# Mutating a nanobody against a Stappiaceae monooxygenase

The target is an antibiotic biosynthesis monooxygenase from Stappiaceae.

Target sequence: MTTPCLELVVFKVKDRARARIARRAAQDVVRNYEGFLSWSAYEACDDAGLFADVVMWRDLATAKAAGQKVISDPGFKAIMAEIDGLVSMAHYTADRMVEAETSAAA

Starting nanobody, numbered sequentially along the chain: EVQLVESGGGLVQPGGSLTLSCAASGFPILFLDMAWYRQAPGKKRELVAGVGVLGSTNYMDSVKGRFTISRDNAKNSVYLQMNSLRAEDTAVYYCAAKVPYASDHYYWGQGTLVTVSS

Here is the predicted structure of the unmutated complex.
Amino acid sequence: MTTPCLELVVFKVKDRARARIARRAAQDVVRNYEGFLSWSAYEACDDAGLFADVVMWRDLATAKAAGQKVISDPGFKAIMAEIDGLVSMAHYTADRMVEAETSAAA
Amino acid sequence: EVQLVESGGGLVQPGGSLTLSCAASGFPILFLDMAWYRQAPGKKRELVAGVGVLGSTNYMDSVKGRFTISRDNAKNSVYLQMNSLRAEDTAVYYCAAKVPYASDHYYWGQGTLVTVSS
């Protein structure tokens, strides 16, 4: 039984337009990695050039292996070149999810 | 590939100071946890100091307050400021790098010798 792993990377980029293009190219490559489940790409609402990536992996082991693989993957070079600083870079497992209450009529 | 080259080692008297430098090439250290290790003759290599991608630092107990690790991502370099040196600090010092959350695989430099002797 595996425990899904959330990878959260929050980072600043040099140029938003170039970073968007580079990020999409990185997504196209990384989506084929062993254990990849999803990559949700976000931009901060109130801080231009601040990006957040939420990547889901089958487990921590596959997430860590992917981190090593991207070092030598040409498809990841462009996004690495656009990153100007890292704010967060860590792995998480779920604790508890709470959703908005649905009315009894629902 | 990541290549690491250390410099700044040498002979120093007890109580003296040295600054070690590690120049990285082939990959930006912005994405790597960086560390200094040391190995004295006949001993196992031991972690001296580390600095994470977000700037957090850690030190072995015997060097706390005497050694300071720092990183300069723009110059792709890592430094170890060593103060109040003691004879037991004599060792070959190695720069090391790894992916922050990946395996235990490290990239290593060839080392620089520090000798603390009167």

All structures and binding effects here come from computed models of the complex, and none is measured.

1. The binder's CDR3 takes two mutations, Tyr101 to Phe and Ser103 to Arg. Tyr101 lies against target Lys64, Met89 and His91, while Ser103 has no consistent partner. Computationally, this binder compares unfavorably with the starting design, which remains the baseline. The model cannot place it reliably, leaving open whether the lost hydroxyl or the added charge and bulk is responsible.

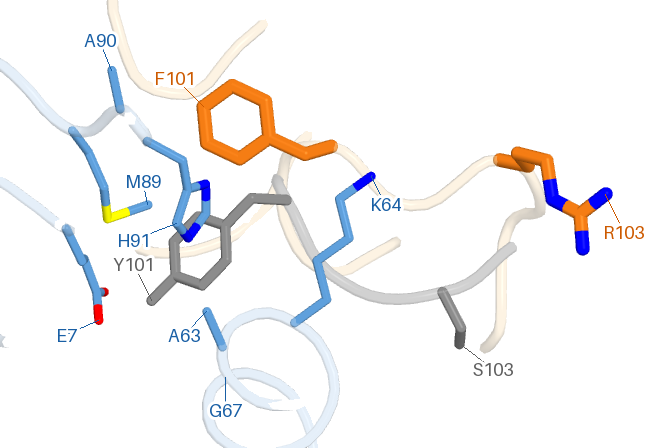
Binder Tyr101 to Phe and Ser103 to Arg near target Lys64, Met89 and His91, with old side chains gray, new ones orange and target residues blue. In every panel, a dashed line is a polar contact in that particular model; the discussion ignores those that don't recur across predictions.

2. Binder Leu30 goes to Ile in CDR1, and Ala102 to Leu in CDR3. Leu30 rests on target Ile83 and Gly85, and Ala102 grazes target Gln68. Engineered into the baseline, the pair loosens predicted binding and is dropped. No trustworthy pose emerges. Isoleucine keeps the hydrophobicity but branches nearer the backbone, so shape at 30 or bulk at 102 could be the problem.

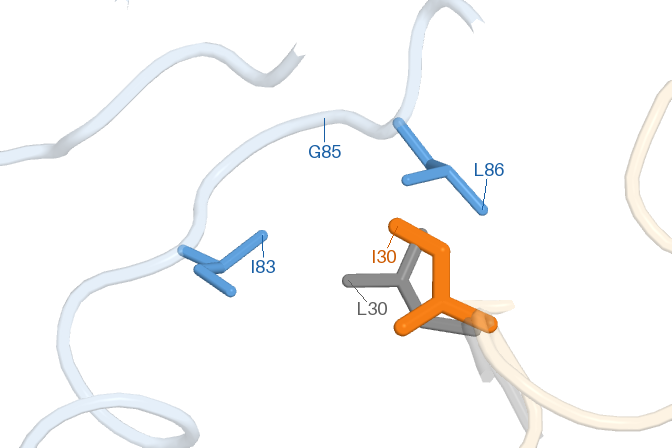
Binder Leu30 to Ile beside target Ile83, Gly85 and Leu86.

3. Next come binder Val53 to Phe, in CDR2, and Tyr101 to Arg. Val53 touches Leu86 on a target strand, and Tyr101 meets target Lys64, Met89 and His91. Introducing both is expected to lower binding, so the baseline stands. The new contacts are uncertain, but a ring at 53 might crowd the strand, and arginine might be repelled by Lys64.

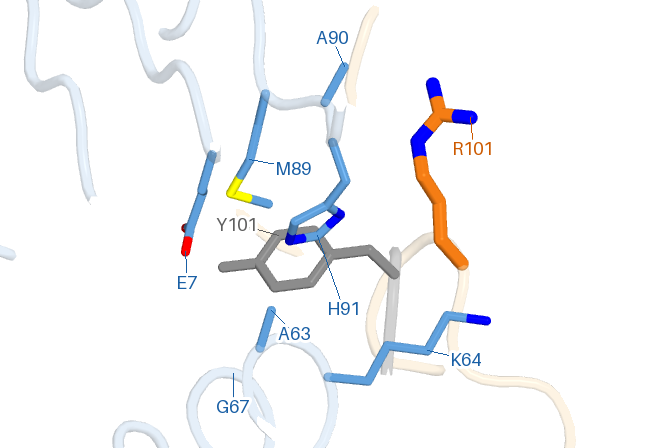
Binder Tyr101 to Arg among target Glu7, Lys64, Met89 and His91.

4. Binder Ala102, which only brushes target Gln68, goes to Pro. Judged against the baseline, the variant's modelled hold is looser, and alanine stays. Its position on the target is unresolved. Proline restricts the backbone and removes an amide hydrogen, which may distort CDR3 right beside Tyr101.

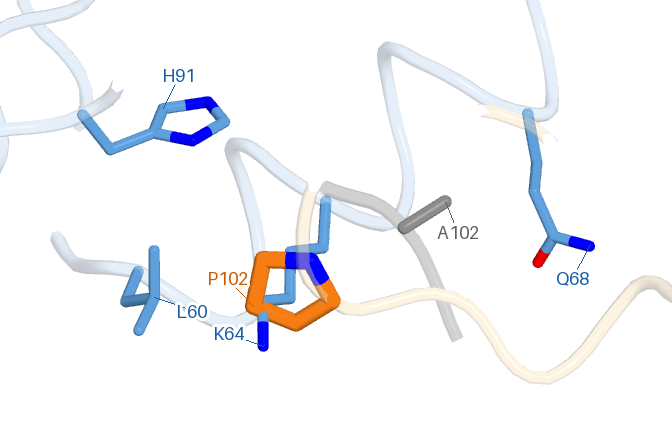
Binder Ala102 to Pro, overlaid on the earlier design's pose, near target Lys64, Gln68 and His91.

5. Binder Leu30 to Ile returns, now with Ala102 to His. The leucine contacts target Ile83 and Gly85, and the alanine just reaches Gln68. Applied to the baseline, the combination disfavors predicted binding and is set aside. Again there is no dependable pose. The isoleucine shared with trial 2 is a suspect, but both trials also enlarge residue 102.

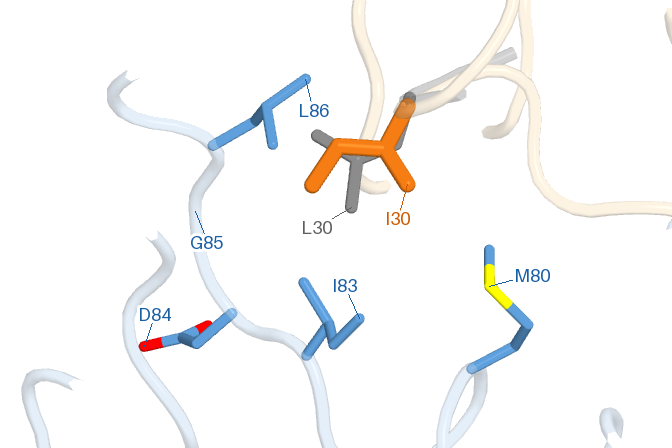
Binder Leu30 to Ile with target Met80, Ile83 and Gly85.

6. Binder Val99 goes to Gln in CDR3, where the valine sits against Gly67, Gln68 and Ile71 of a target helix. Computationally, the glutamine variant binds less well than the baseline, so valine is retained. The model settles on no clear arrangement. A compact nonpolar side chain probably suits the surface beside Gly67 and Ile71 better than a longer amide that needs hydrogen-bond partners.

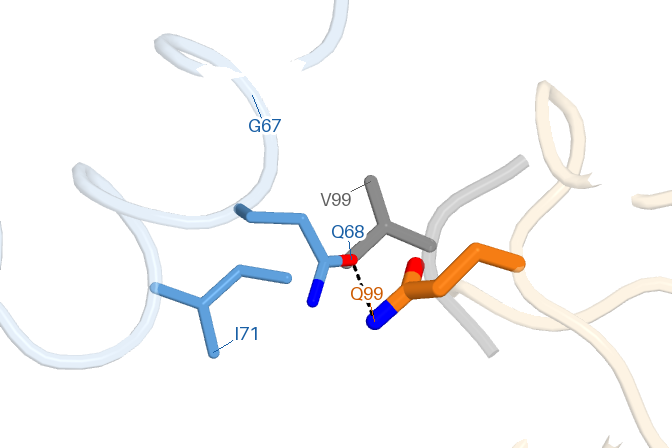
Binder Val99 to Gln beside target Gly67, Gln68 and Ile71.

7. Binder Leu54 goes to Val in CDR2, where the leucine lies along target Leu86, Val87 and Ser88. Engineered into the baseline, the mutation tightens predicted binding and is carried forward. Valine touches the same residues, so the contacts alone do not explain the gain. Perhaps the shorter, less flexible side chain fits this strand more easily.

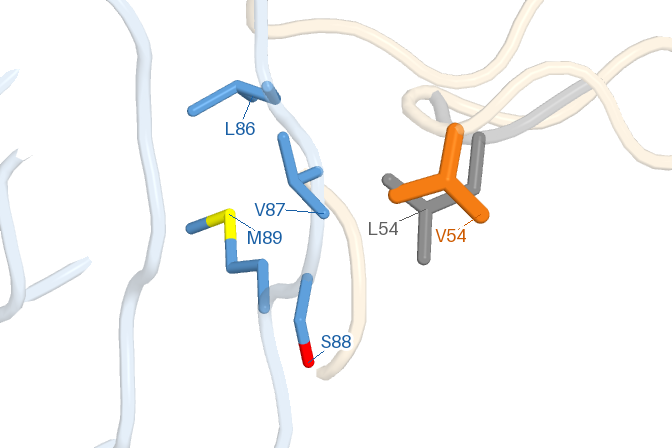
Binder Leu54 to Val along target Leu86, Val87, Ser88 and Met89.

8. Binder Gly52 to Asp, in CDR2, accompanies Tyr101 to Phe. Gly52 makes no persistent contact. In the current baseline, Tyr101 touches target Met89, Ala90 and His91 and hydrogen-bonds to the Met89 backbone. Introducing the pair is predicted to raise binding, and both join the baseline. Asp52 finds no regular partner, while Phe101 meets target Lys64, Met89 and His91 without the hydrogen bond, which therefore seems dispensable. The ring may seat better, or Asp52 may shape CDR2 indirectly, and the trial cannot separate the two. Phe101 also appears in trial 1, which casts suspicion on Arg103 there, although the backgrounds differ.

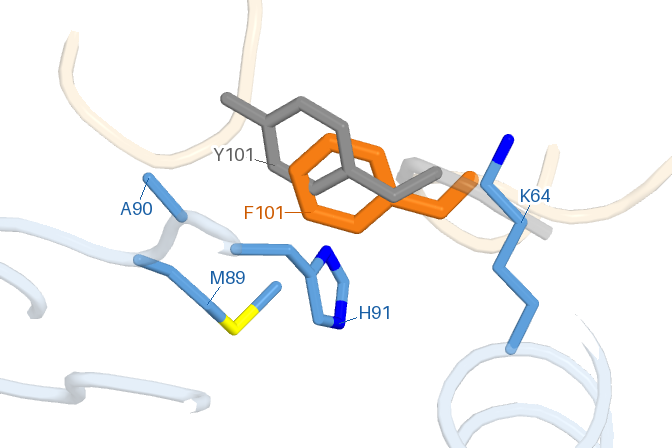
Binder Tyr101 to Phe with target Lys64, Met89, Ala90 and His91.

9. In the binder's CDR3, Ala102 goes to Ser and His105 to Tyr. Ala102 now rests against target Gln68, whereas His105, which touches Gln68 in the starting design, no longer has a stable contact. Judged against the baseline, the variant's computed hold is firmer, and both mutations are kept. Ser102 only skims Gln68, Tyr105 has no consistent target partner, and binder Pro100 loses its contact with target Met89. These contacts do not account for the improvement, though either mutation might alter the loop's preferred shape.

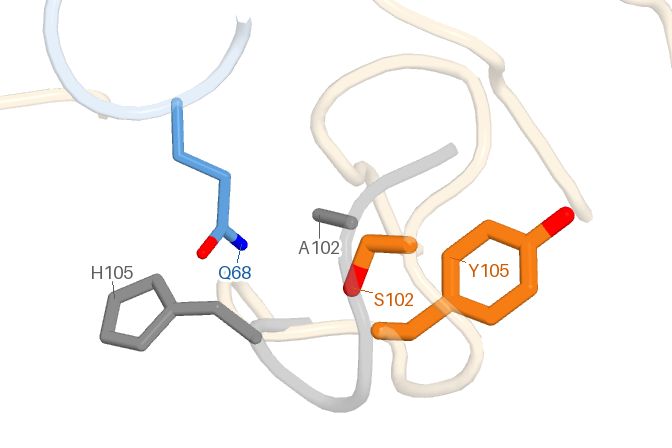
Binder Ala102 to Ser and His105 to Tyr with target Gln68.

10. The binder's CDR1 takes Leu30 to His and Phe31 to Val. Leu30 covers target Ile83 and Gly85, and Phe31 leans on Met80 and Ile83. Applied to the baseline, the pair strongly disfavors modelled binding and is discarded. No reliable complex is predicted. Adding polarity at 30 while shrinking 31 plausibly leaves this hydrophobic patch poorly covered, though either could dominate.

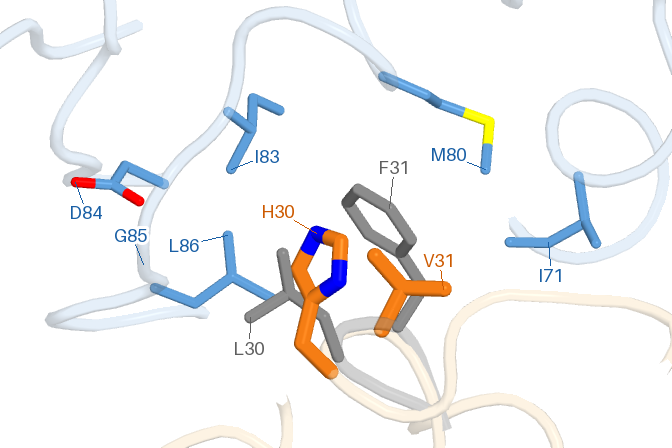
Binder Leu30 to His and Phe31 to Val, overlaid on the earlier design's pose, near target Met80, Ile83 and Gly85.

11. Binder Leu30, still against target Ile83 and Gly85, goes to Asn. Computationally, this binder compares very unfavorably with the baseline, and leucine stays. The variant cannot be placed with confidence. Asparagine is roughly leucine's shape but polar, which suggests that nonpolar contact with Ile83 matters.

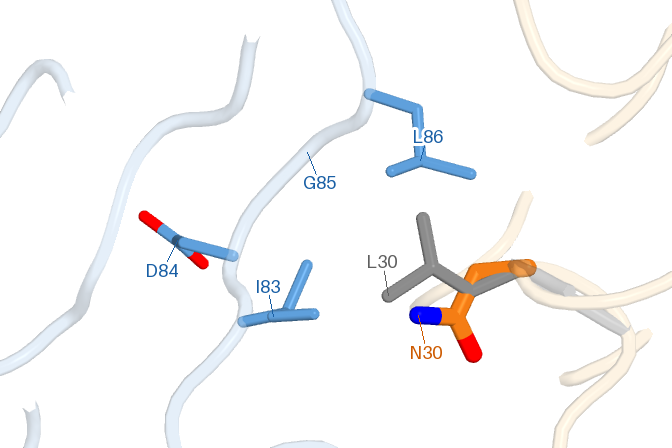
Binder Leu30 to Asn, overlaid on the earlier design's pose, beside target Ile83, Asp84 and Gly85.

12. Binder Phe31, whose ring contacts target Met80 and Ile83, goes to Trp. Engineered into the baseline, the mutation greatly loosens predicted binding and is not kept. There is no firm pose to inspect, but aromatic character alone seems insufficient. The larger indole may not fit where the phenyl ring does.

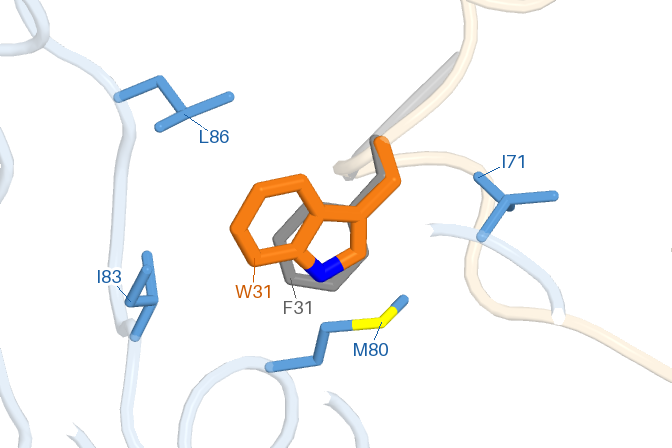
Binder Phe31 to Trp among target Ile71, Met80, Ile83 and Leu86.

13. Binder Phe101, lying against target Lys64, Met89 and His91, goes to Asp. Introducing it is expected to lower binding sharply, so the baseline is unchanged. The binding geometry becomes uncertain. Although aspartate could in principle pair with Lys64, losing the ring's packing and desolvating a charge beside Met89 probably cost much more.

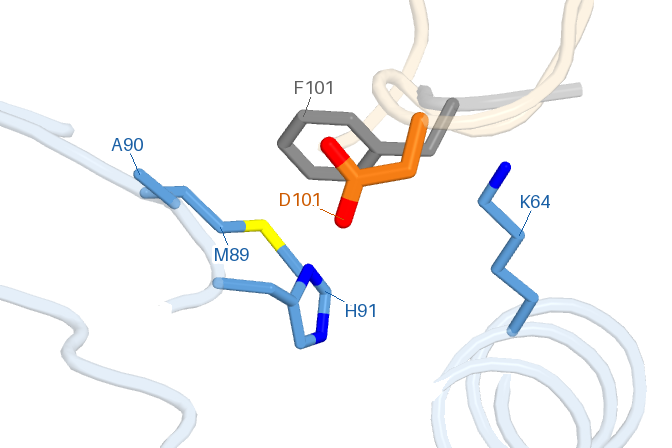
Binder Phe101 to Asp near target Lys64, Met89 and His91.

14. Binder Phe31 to Ser is combined with Ser102 to Asn. Phe31 sits on target Met80 and Ile83, and Ser102 lightly touches Gln68. Judged against the baseline, the variant's predicted hold is far looser, and neither mutation is retained. Its contacts cannot be assigned. Losing the hydrophobic ring is a likely cause, consistent with trial 10, but Asn102 may contribute.

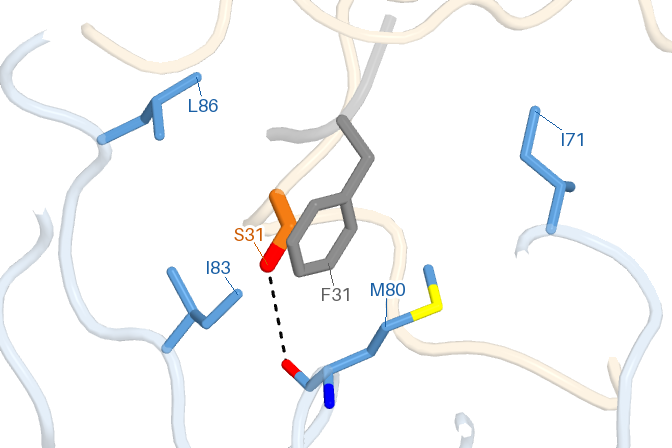
Binder Phe31 to Ser with target Ile71, Met80 and Ile83.

15. Binder Val53, which now touches target Met89 as well as Leu86, goes to Tyr. Applied to the baseline, this heavily disfavors computed binding, and valine remains. The model offers no convincing placement. Together with the phenylalanine in trial 3, the result suggests too little room for an aromatic ring against this strand.

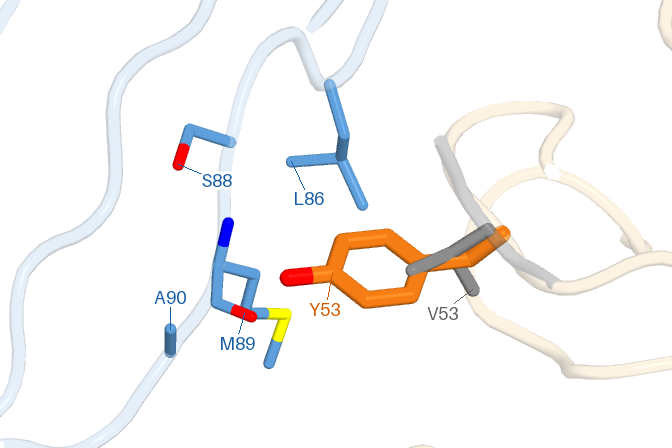
Binder Val53 to Tyr, overlaid on the earlier design's pose, near target Leu86, Ser88 and Met89.

16. Binder Phe101 goes to Asn and Ser102 to Thr. The ring contacts target Lys64, Met89 and His91, while the serine grazes Gln68. Computationally, the double mutant binds far less well than the baseline and is dropped. No clear pose results. Threonine's share is unknown, but a neutral replacement at 101 fares poorly much as aspartate does, pointing to the missing ring.

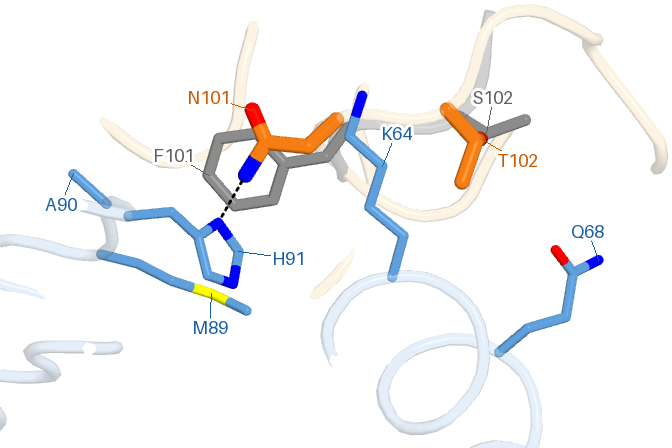
Binder Phe101 to Asn and Ser102 to Thr with target Lys64, Gln68, Met89 and His91.

17. Binder Val99 to Trp comes with Ser102 to Asn. Val99 now rests on target Gln68 and Ile71, and Ser102 brushes Gln68. Engineered into the baseline, the pair markedly loosens modelled binding and is set aside. The new contacts are undetermined. Tryptophan may be too large to sit against the helix, though Asn102, shared with trial 14, cannot be excluded.

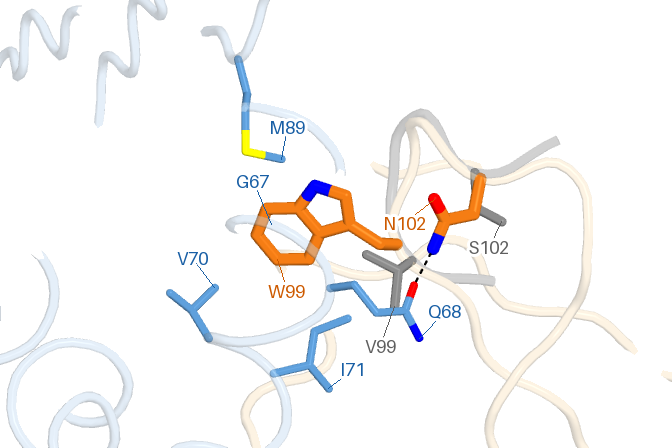
Binder Val99 to Trp and Ser102 to Asn beside target Gly67, Gln68 and Ile71.

18. Binder Leu30 goes to Val, and Phe101 back to Tyr. Leu30 touches target Ile83 and Gly85, and Phe101 touches Lys64, Met89 and His91. Introducing both is predicted to lower binding severely, so the baseline stands. The pose is again unreliable. Valine may fall short of Ile83, or the restored hydroxyl may not suit this background, although earlier baselines accommodate Tyr101.

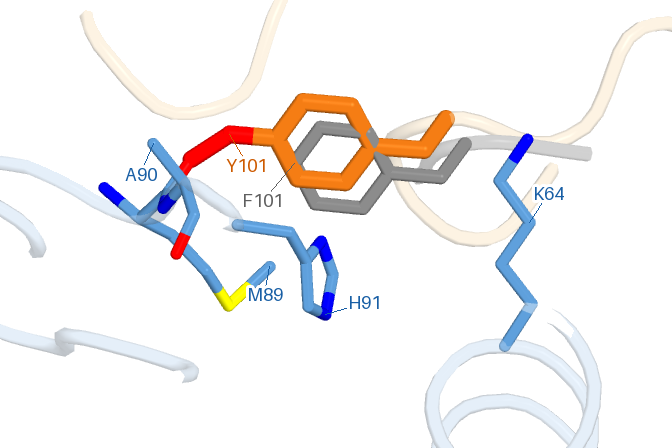
Binder Phe101 to Tyr near target Lys64, Met89, Ala90 and His91.

The best design is the baseline established in trial 9, carrying Gly52 to Asp, Leu54 to Val, Tyr101 to Phe, Ala102 to Ser and His105 to Tyr. It is predicted to bind far better than the starting nanobody, with moderate confidence in the modelled interface.

Final sequence: EVQLVESGGGLVQPGGSLTLSCAASGFPILFLDMAWYRQAPGKKRELVAGVDVVGSTNYMDSVKGRFTISRDNAKNSVYLQMNSLRAEDTAVYYCAAKVPFSSDYYYWGQGTLVTVSS

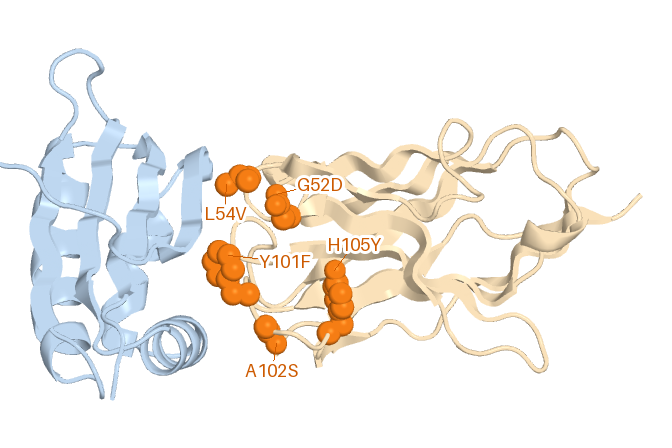
The whole final complex, with the target pale blue, the binder pale orange and side chains that differ from the start as orange spheres.

The predictions favor a binder that meets this target with closely sized hydrophobic side chains. In CDR1, binder Phe27, which is never varied, contacts target Ile71 and Met80, while Leu30 and Phe31 cover target Met80, Ile83 and Gly85. In CDR2, valines at 53 and 54 lie along the target strand from Leu86 to Met89, and Val54 is the only gain traced to a single mutation. In CDR3, the models favor a compact Val99 against target Gln68 and Ile71, and an aromatic ring at 101, phenylalanine in the best design, against target Lys64, Met89 and His91. Binder Asp52, Ser102 and Tyr105 arrive in favorable pairs but make little direct contact, so their individual value is unknown.

The predictions argue against polar replacements at binder positions 30 and 99, losing the ring at 101, larger aromatics at 31 and 53, and proline at 102. Isoleucine or valine at 30, small residues at 31 and tryptophan at 99 also look unfavorable, although each is tested only alongside another mutation.